Biochemist: The target is a bacterial YciI family protein: MISRHFLRLKEYTEKGKVILAGRTLNDDDTGFGIVIFEAENETSAKQFMKDDPAISEGMMEGTLFPYRVALMRE

The starting antibody Fv, with heavy (HC) and light (LC) chains each numbered sequentially, is: VH: EVQLVESGGGLVQPGGSLRLSCAASGYISSLSYANWVRQAPGKGLEWVGDIFPGRDIINYNQNFKDRFTISRDKSKNTAYLQMNSLRAEDTAVYYCAREAEVDFGMYAMAYWGQGTLVTVSS VL: DIQMTQSPSSLSASVGDRVTITCRASESSSEGDYAVLNWFQQKPGKAPKLLIYSTSSLASGVPSRFSGSGSGTDFTLTISSLQPEDFATYYCHQELGNTIAFGQGTKVEIK

Co-folded model of the target and the binder:
């Protein structure tokens, strides 16, 4: 059931909306994920996050932060 | 190594109730659903329902939601299937299955127990 | 709820034959999102074994003679050169939204 979350992130990474998506690799249940994506404004950013099936169906909680990428490898 | 053991099957009269257990050992991802799947003698696999243990999100096959309840015990790493108002057509082997992360971000039912037989007969 | 229909319901083939099993989902167009299609192998008296996940990816330890393909509502499992140990019943399985369904199964018998 979580696979839909990954497939959605993969699609939007290929489309360029998602810059980076990943998660921690610790082997306990304290892990978390990070998704860095572009949006026109805070409202559309919140909607993009809420449309993720992992969040809309309650499997995960999301917290939105405004963020600027300062450095990224080529 | 992950191992799943179902228990609680047996002979029960029509209209009766039974609670099945699925005990897990070894590491299982917090993103892994626990599934109940049944198979009547000589028949195919039928999904009964699942539970997301981290948040107790439960989904049912609509054919069973009125009579079957899925739950779990956090402290025992155990999922349960409570079956009520049992009928002859509920006679089946009941499997529990847990998802594994089969690829990064992709989950599928890679861990299965041996199954427990439920027989509903006068 | 999703209904999955497999074809054929049973087949009989010789060692070395190419075998193709199809699976059709009753629903994907109204959802249109991220369906996940898997294949399972089950031998008599045993629990099912994951064979293929996400349409075409082989599960760990599965021989390369197995392959999967498809999109939308139509999917196939292919065994390129049937072996004696491939005698089993094969099930497709789809996740769509928060529901799950299995196909009715395809029994493969070796001549």
């Amino acid at each position: 059931m979580i696979s839909r979350h990954f497939l959605r992130l993969k699609e939007y990474t290929e489309k360029g909306k998602v810059i980076l998506a990943g998660r921690t690799l610790n082997d306990d249940d304290t892990g978390f994920g990070i998704v860095i994506f572009e949006a026109e404004n805070e409202t559309s950013a919140k909607q993009f996050m809420k449309d993720d099936p992992a969040i809309s169906e309650g499997m995960m909680e999301g917290t939105l932060f405004p963020y600027r990428v300062a450095l990224m490898r080529e | 190594e992950v191992q799943l053991v179902e228990s609680g099957g047996g002979l029960v009269q029509p209209g009766g109730s039974l609670r099945l257990s699925c005990a897990a050992s070894g590491y299982i991802s917090s993103l892994s659903y626990a599934n109940w799947v049944r198979q009547a003698p000589g028949k195919g696999l039928e999904w009964v329902g699942d539970i997301f243990p981290g948040r107790d999100i439960i989904n049912y096959n609509q054919n069973f939601k009125d009579r079957f309840t899925i739950s779990r015990d956090k402290s025992k790493n155990t999922a349960y299937l409570q079956m009520n108002s049992l009928r002859a057509e509920d006679t089946a082997v009941y499997y529990c299955a847990r998802e594994a992360e089969v690829d990064f971000g992709m989950y599928a039912m890679a861990y299965w127990g041996q199954g427990t037989l439920v027989t509903v007969s006068s | 709820d999703i209904q999955m229909t497999q074809s054929p319901s049973s087949l009989s083939a010789s060692v070395g034959d190419r075998v193709t099993i199809t699976c059709r989902a009753s629903e994907s167009s109204s959802e249109g999102d991220y369906a996940v299609l898997n294949w399972f192998q089950q031998k008599p008296g045993k629990a099912p074994k994951l064979l293929i996940y996400s349409t075409s990816s082989l599960a760990s330890g599965v021989p390369s003679r197995f392959s999967g393909s498809g999109s939308g509502t139509d999917f196939t499992l292919t065994i390129s050169s049937l072996q004696p140990e491939d005698f089993a019943t094969y099930y497709c399985h789809q996740e769509l939204g928060n529901t799950i369904a299995f196909g009715q199964g395809t029994k493969v018998e070796i001549k």

All structures and binding effects here are computed predictions, not measurements.

What does HC R55G/E101Q do?

Structural biologist: It ranks far lower than the starting design, which remains our reference. HC R55 in CDR-H2 forms a salt bridge with target E61, and HC E101 in CDR-H3 forms one with target R23. The mutant cannot be placed reliably on the target, plausibly because both charges are gone.

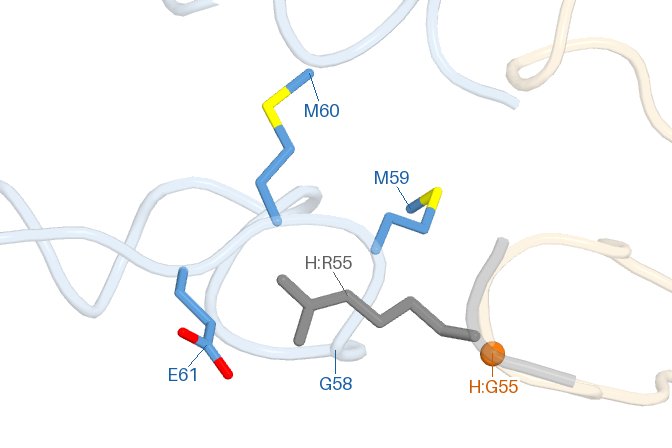
HC R55G near target M59 and E61, with the old side chain gray, the new one orange and target residues blue. In every panel, a dashed line is a polar contact in that particular model; the text counts only contacts that most of the models share.

Biochemist: What about HC L31V with LC Y34S/E95V?

Structural biologist: Predicted affinity is lower. LC Y34 lies against target R4, L7, R8 and E11 and hydrogen-bonds to E11, whereas serine keeps only L7. LC V95 loses the glutamate's hydrogen bond to the target M1 backbone, and HC V31 retains target I2 but not M60. The pose also shifts, so the causes are entangled.

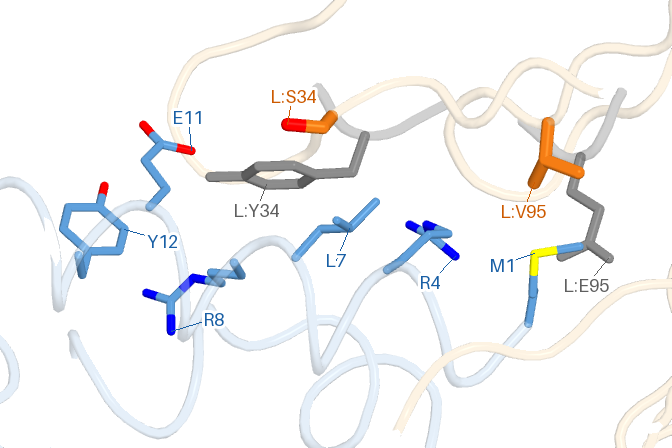
LC Y34S/E95V with target M1, R4, L7, R8 and E11.

Biochemist: And HC Y27L with LC G97N/T99V?

Structural biologist: It ranks about the same, so the reference stays. HC Y27's contact with target D27 disappears, as does LC G97's backbone hydrogen bond to target R4, suggesting neither is essential. LC 99 only grazes target M1 either way.

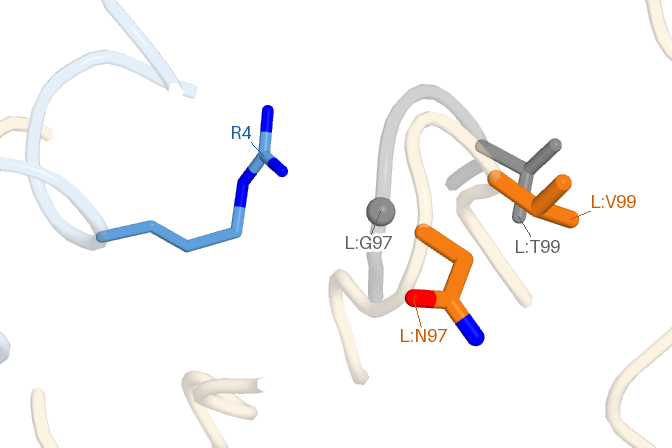
LC G97N/T99V beside target R4.

Biochemist: How does HC R55L/I57M/F104Q fare?

Structural biologist: Its predicted affinity is much lower. In the reference, HC I57 rests on target G58 and M59, and HC F104 on target R23. Leucine cannot reproduce HC R55's salt bridge to target E61, a likely cost, though the mutant has no dependable pose to inspect.

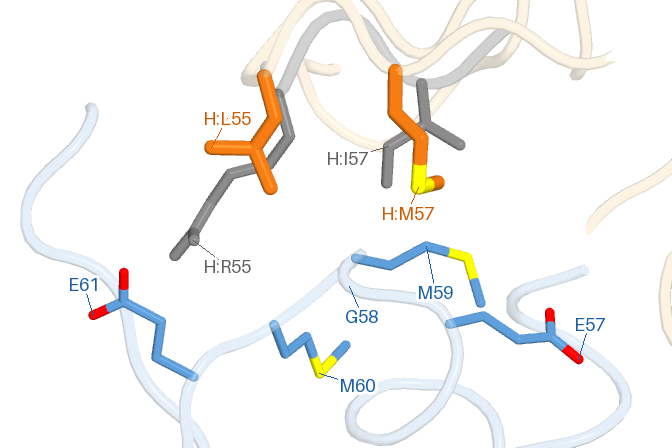
HC R55L/I57M alongside target residues E57 through E61.

Biochemist: What happens with HC F52L/R55M/G105W?

Structural biologist: This mutant ranks far lower, and its placement is uncertain. It removes HC R55's charge and the HC F52 ring that meets target M59. Tryptophan may also crowd the spot where HC G105 skims target I2, S3, F6 and R23.

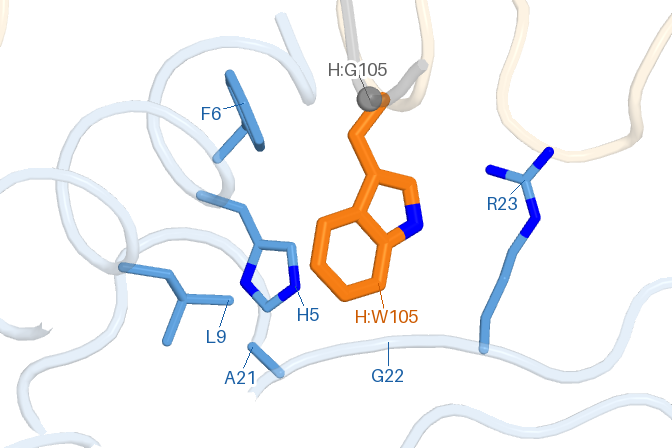
HC G105W among target H5, F6, L9 and R23.

Biochemist: And HC R55E/F104S with LC E95R?

Structural biologist: Predicted affinity is far lower, with no trustworthy pose. Judging from the reference, HC E55 would face the like-charged target E61, and HC S104 lacks the ring that covers target R23. LC R95 replaces a hydrogen-bond acceptor for the target M1 backbone with a donor. Any of these could hurt.

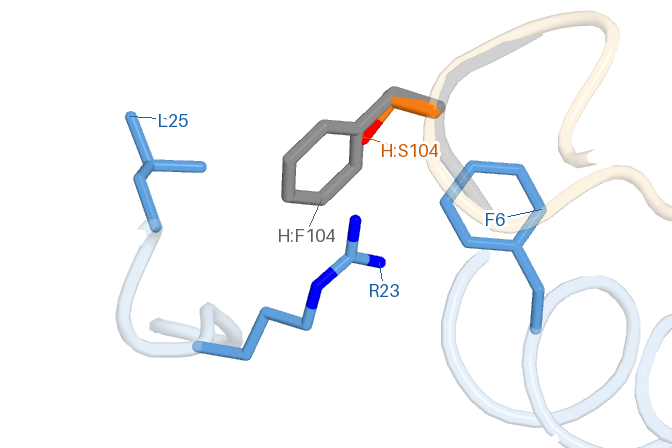
HC F104S, laid onto the reference pose, with target F6, R23 and L25.

Biochemist: What comes of HC G105I with LC T99M?

Structural biologist: It ranks lower. Isoleucine settles against target F6 and R23, which glycine only brushes, while LC 99 loses its faint contact with target M1. The contacts don't explain the drop, though CDR-H3 may need glycine's backbone freedom.

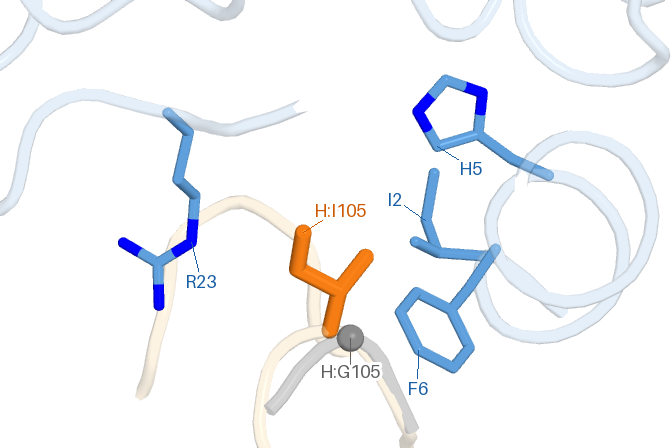
HC G105I with target I2, H5, F6 and R23.

Biochemist: How about HC F104G with LC G97D?

Structural biologist: Predicted affinity is lower than the reference's. HC 104 gives up its packing against target R23 and merely grazes F6. LC D97 keeps the backbone hydrogen bond to target R4 but brings a negative charge near target E57. Lost packing, repulsion or both could be responsible.

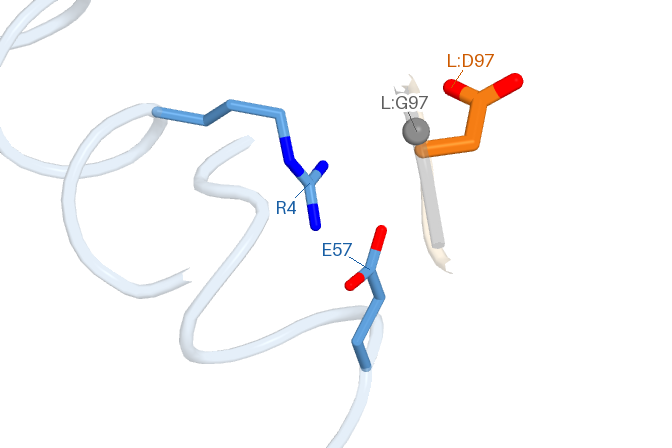
LC G97D with target R4 and E57.

Biochemist: And HC S30G with LC A35S/T99D?

Structural biologist: The ranking is essentially unchanged, and the starting design remains the reference. These positions look peripheral. HC 30 and LC 99 lose marginal contacts with target D29 and M1, respectively, and LC 35 stays just within reach of target L7.

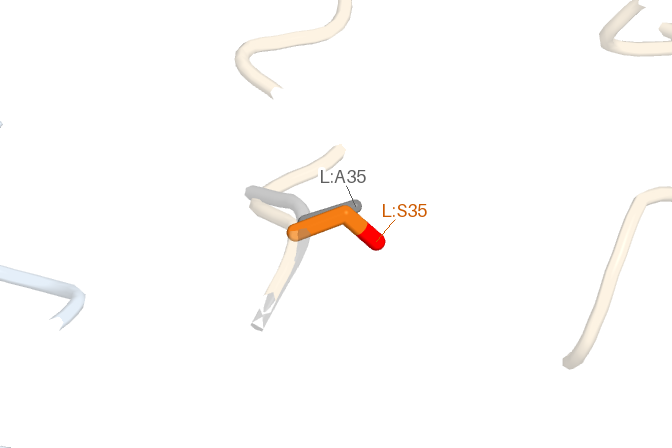
LC A35S, with no target residue near enough to draw.

Biochemist: What does HC S30R with LC G97K do?

Structural biologist: It ranks higher and becomes the reference. In CDR-L3, LC K97 trades the backbone hydrogen bond to target R4 for packing against target E57, while LC D33 gains a backbone hydrogen bond to that arginine. HC R30 lightly touches target D28 and D29. Both new positive charges sit near acidic residues, so charge complementarity may help, although neither forms a salt bridge.

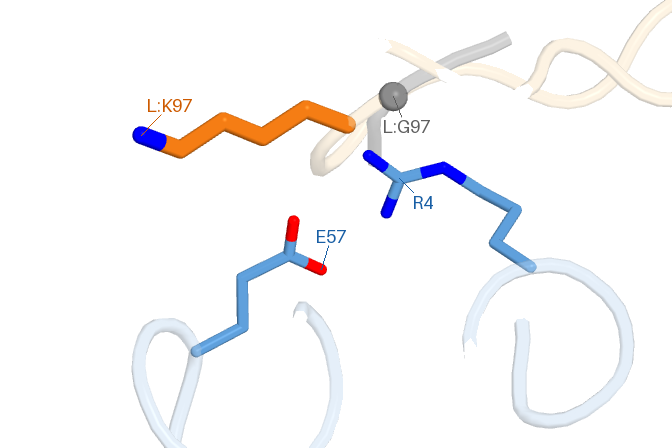
LC G97K with target R4 and E57.

Biochemist: From there, what about HC F52G with LC E31H/T99I?

Structural biologist: Predicted affinity is much lower. Glycine removes the ring lying against target I2 and M59. LC H31 loses the glutamate's salt bridge to target K15, along with its unfavorable closeness to target E11, and LC 99 stays marginal. The recent LC D33 and K97 contacts vanish too, though HC R30 gains a salt bridge to target D29. Losing the ring is a plausible main cause, but it isn't isolated.

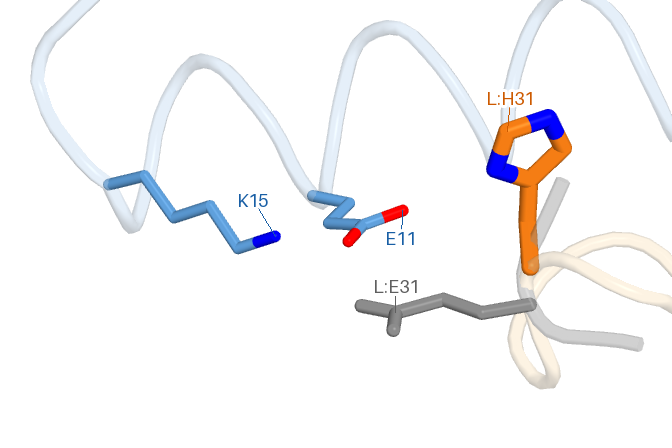
LC E31H with target E11 and K15.

Biochemist: And HC Y33S with LC E31D/T99S?

Structural biologist: It ranks about level with the reference, which stays. HC Y33 covers target M1 and M59, whereas serine scarcely reaches M1. Neither LC substitution keeps a steady contact, and LC I100 leaves target M1. Possibly in compensation, HC R30 hydrogen-bonds to the target G31 backbone and HC R55 meets target M60. The salt bridge to target K15 seems dispensable.

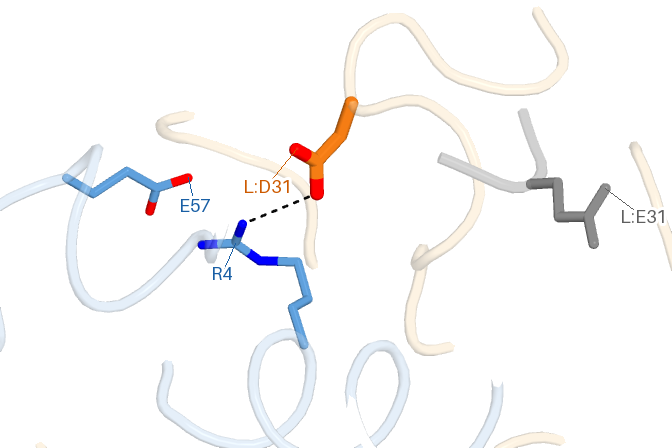
LC E31D with target R4 and E57, the old binder laid onto the new pose.

Biochemist: How does HC F104S/G105A with LC V36E compare?

Structural biologist: It ranks far lower. HC 104 loses target R23, although HC A105 now presses on target F6 and LC E36 hydrogen-bonds to target S3. The backbone hydrogen bond to target R4 passes from LC D33 to LC K97. Perhaps these gains cannot repay the lost hydrophobic bulk, a stiffer loop or a partly buried charge.

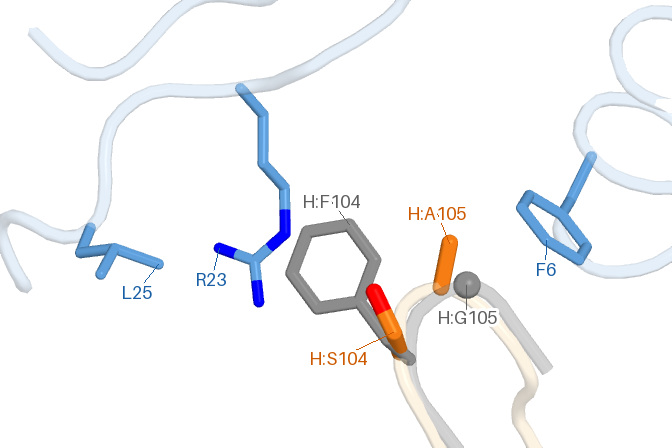
HC F104S/G105A with target F6, R23 and L25.

Biochemist: What about HC Y33S/F104I with LC E31D?

Structural biologist: Predicted affinity is higher, making this the reference. HC S33 keeps target M1 but not M59, HC I104 leaves target R23 and grazes F6, and LC D31 has no steady partner. HC L31 moves from target I2 to R23, HC R55 gains target M60, and LC N98 gains target E57, while LC I100 loses target M1. HC Y33S and LC E31D were neutral alongside LC T99S, which points toward HC F104I, though its own contacts don't explain the gain.

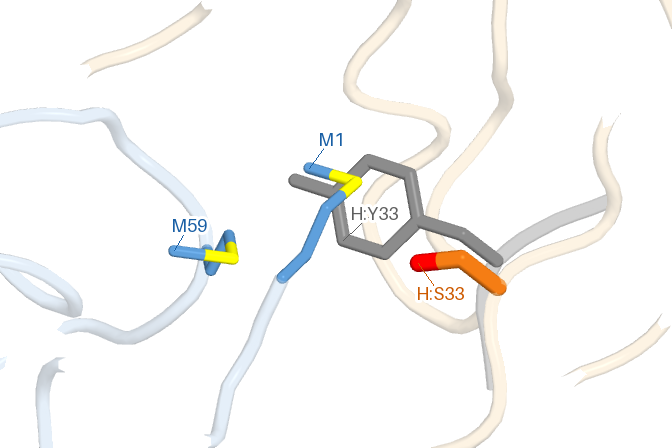
HC Y33S with target M1 and M59.

Biochemist: And HC D50N/G105S/M106E?

Structural biologist: That mutant ranks much lower. HC M106 nestles against S3, F6 and L7 on a target helix, whereas glutamate keeps only F6, and its charge probably suits this greasy patch poorly. HC N50 preserves contact with target M1, HC S105 meets target F6, and LC V36 gains target S3. The newly gained HC L31 and LC N98 contacts are lost.

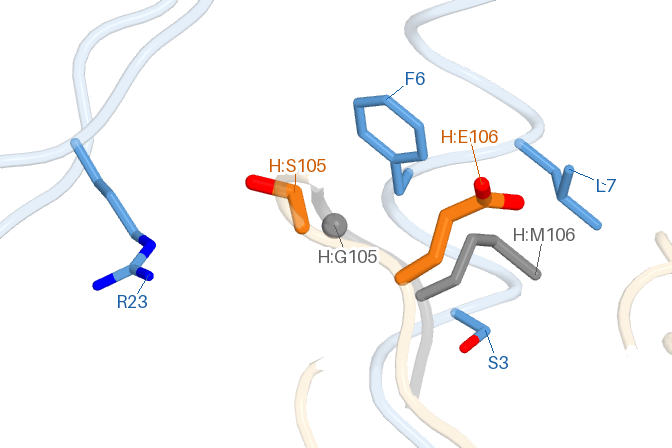
HC G105S/M106E with target S3, F6, L7 and R23.

Biochemist: What does HC G54E/D56G/I57V do in CDR-H2?

Structural biologist: It ranks higher and is carried forward as the reference. HC 54 and 56 have no steady target contact before or after, and valine rests on target G58 and M59 just as isoleucine does. HC L31 loses target R23, and LC N98 loses target E57. The contacts don't account for the improvement, which might reflect the loop's preferred shape.

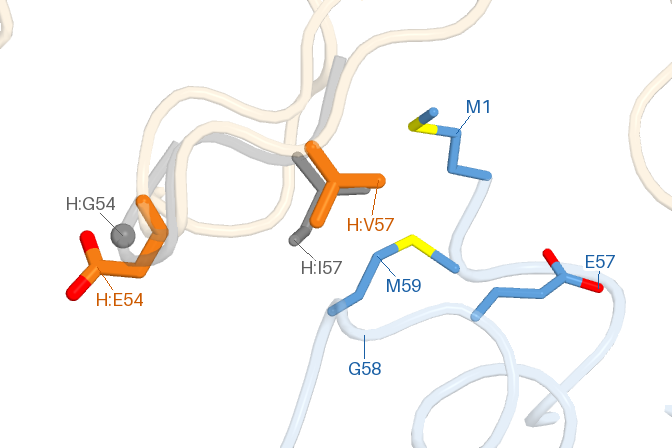
HC G54E/I57V with target M1, E57, G58 and M59.

Biochemist: How about HC S33L/F52T with LC K97V?

Structural biologist: Predicted affinity is far lower. HC F52 spans target M1, I2 and M59, but threonine reaches only M59, and HC 33 switches from target M1 to M59. HC D50, R55 and V57 lose target M1, M60 and M59, respectively. LC 97 only brushes target R4 and E57 either way. As with HC F52G, the result suggests that the ring holds this hydrophobic cluster together.

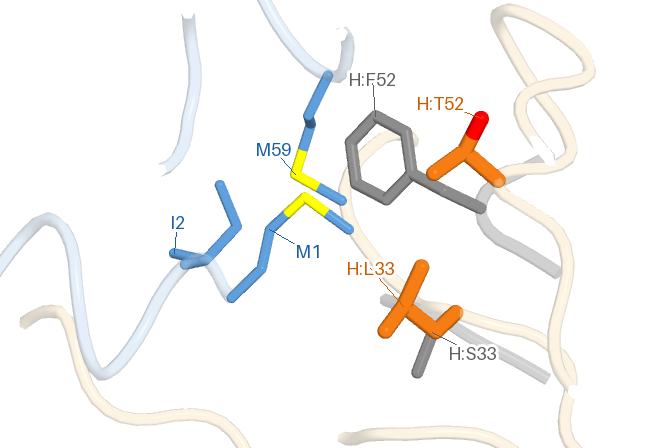
HC S33L/F52T with target M1, I2 and M59.

Biochemist: Which design ranks highest overall?

Structural biologist: The one carrying HC S30R/Y33S/G54E/D56G/I57V/F104I and LC E31D/G97K. It ranks far higher than the start and has a confidently modelled interface: VH: EVQLVESGGGLVQPGGSLRLSCAASGYISRLSSANWVRQAPGKGLEWVGDIFPERGVINYNQNFKDRFTISRDKSKNTAYLQMNSLRAEDTAVYYCAREAEVDIGMYAMAYWGQGTLVTVSS VL: DIQMTQSPSSLSASVGDRVTITCRASESSSDGDYAVLNWFQQKPGKAPKLLIYSTSSLASGVPSRFSGSGSGTDFTLTISSLQPEDFATYYCHQELKNTIAFGQGTKVEIK

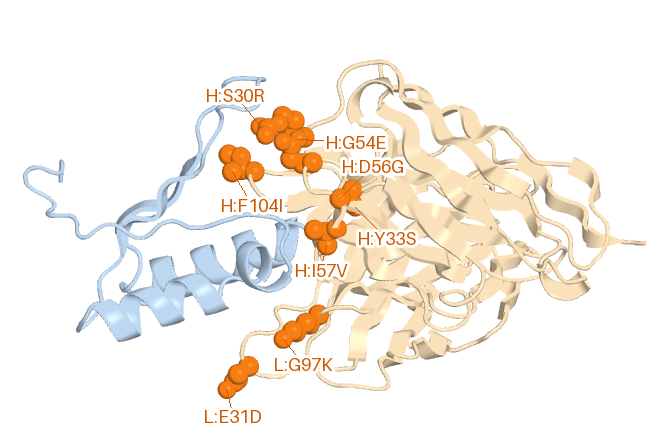
The final complex, with the target pale blue, the binder pale orange and side chains that differ from the start as orange spheres.

Biochemist: So what does this target want from a binder?

Structural biologist: The predictions favor hydrophobic packing bordered by matched charges. That means an aromatic ring at HC 52 against target M1, I2 and M59, methionine at HC 106 against target F6 and L7, and tyrosine at LC 34 along the target helix. HC R55 pairs with target E61 and HC E101 with target R23, while HC E99 and LC E95 hydrogen-bond to the target M1 backbone. HC Y107, never varied, holds target I2 and S3.

They also favor a sizeable hydrophobic residue at HC 104, glycine at HC 105, and basic residues at HC 30 and LC 97 near the target's acidic patches. Smaller side chains are tolerated at HC 33 and 57, and LC 99 appears permissive.

Because the substitutions come in groups, each preference is an inference. The pattern argues against removing HC R55's charge, shrinking HC F52 or LC Y34, making HC 104 tiny or polar, enlarging HC G105, or putting an acid at HC 106.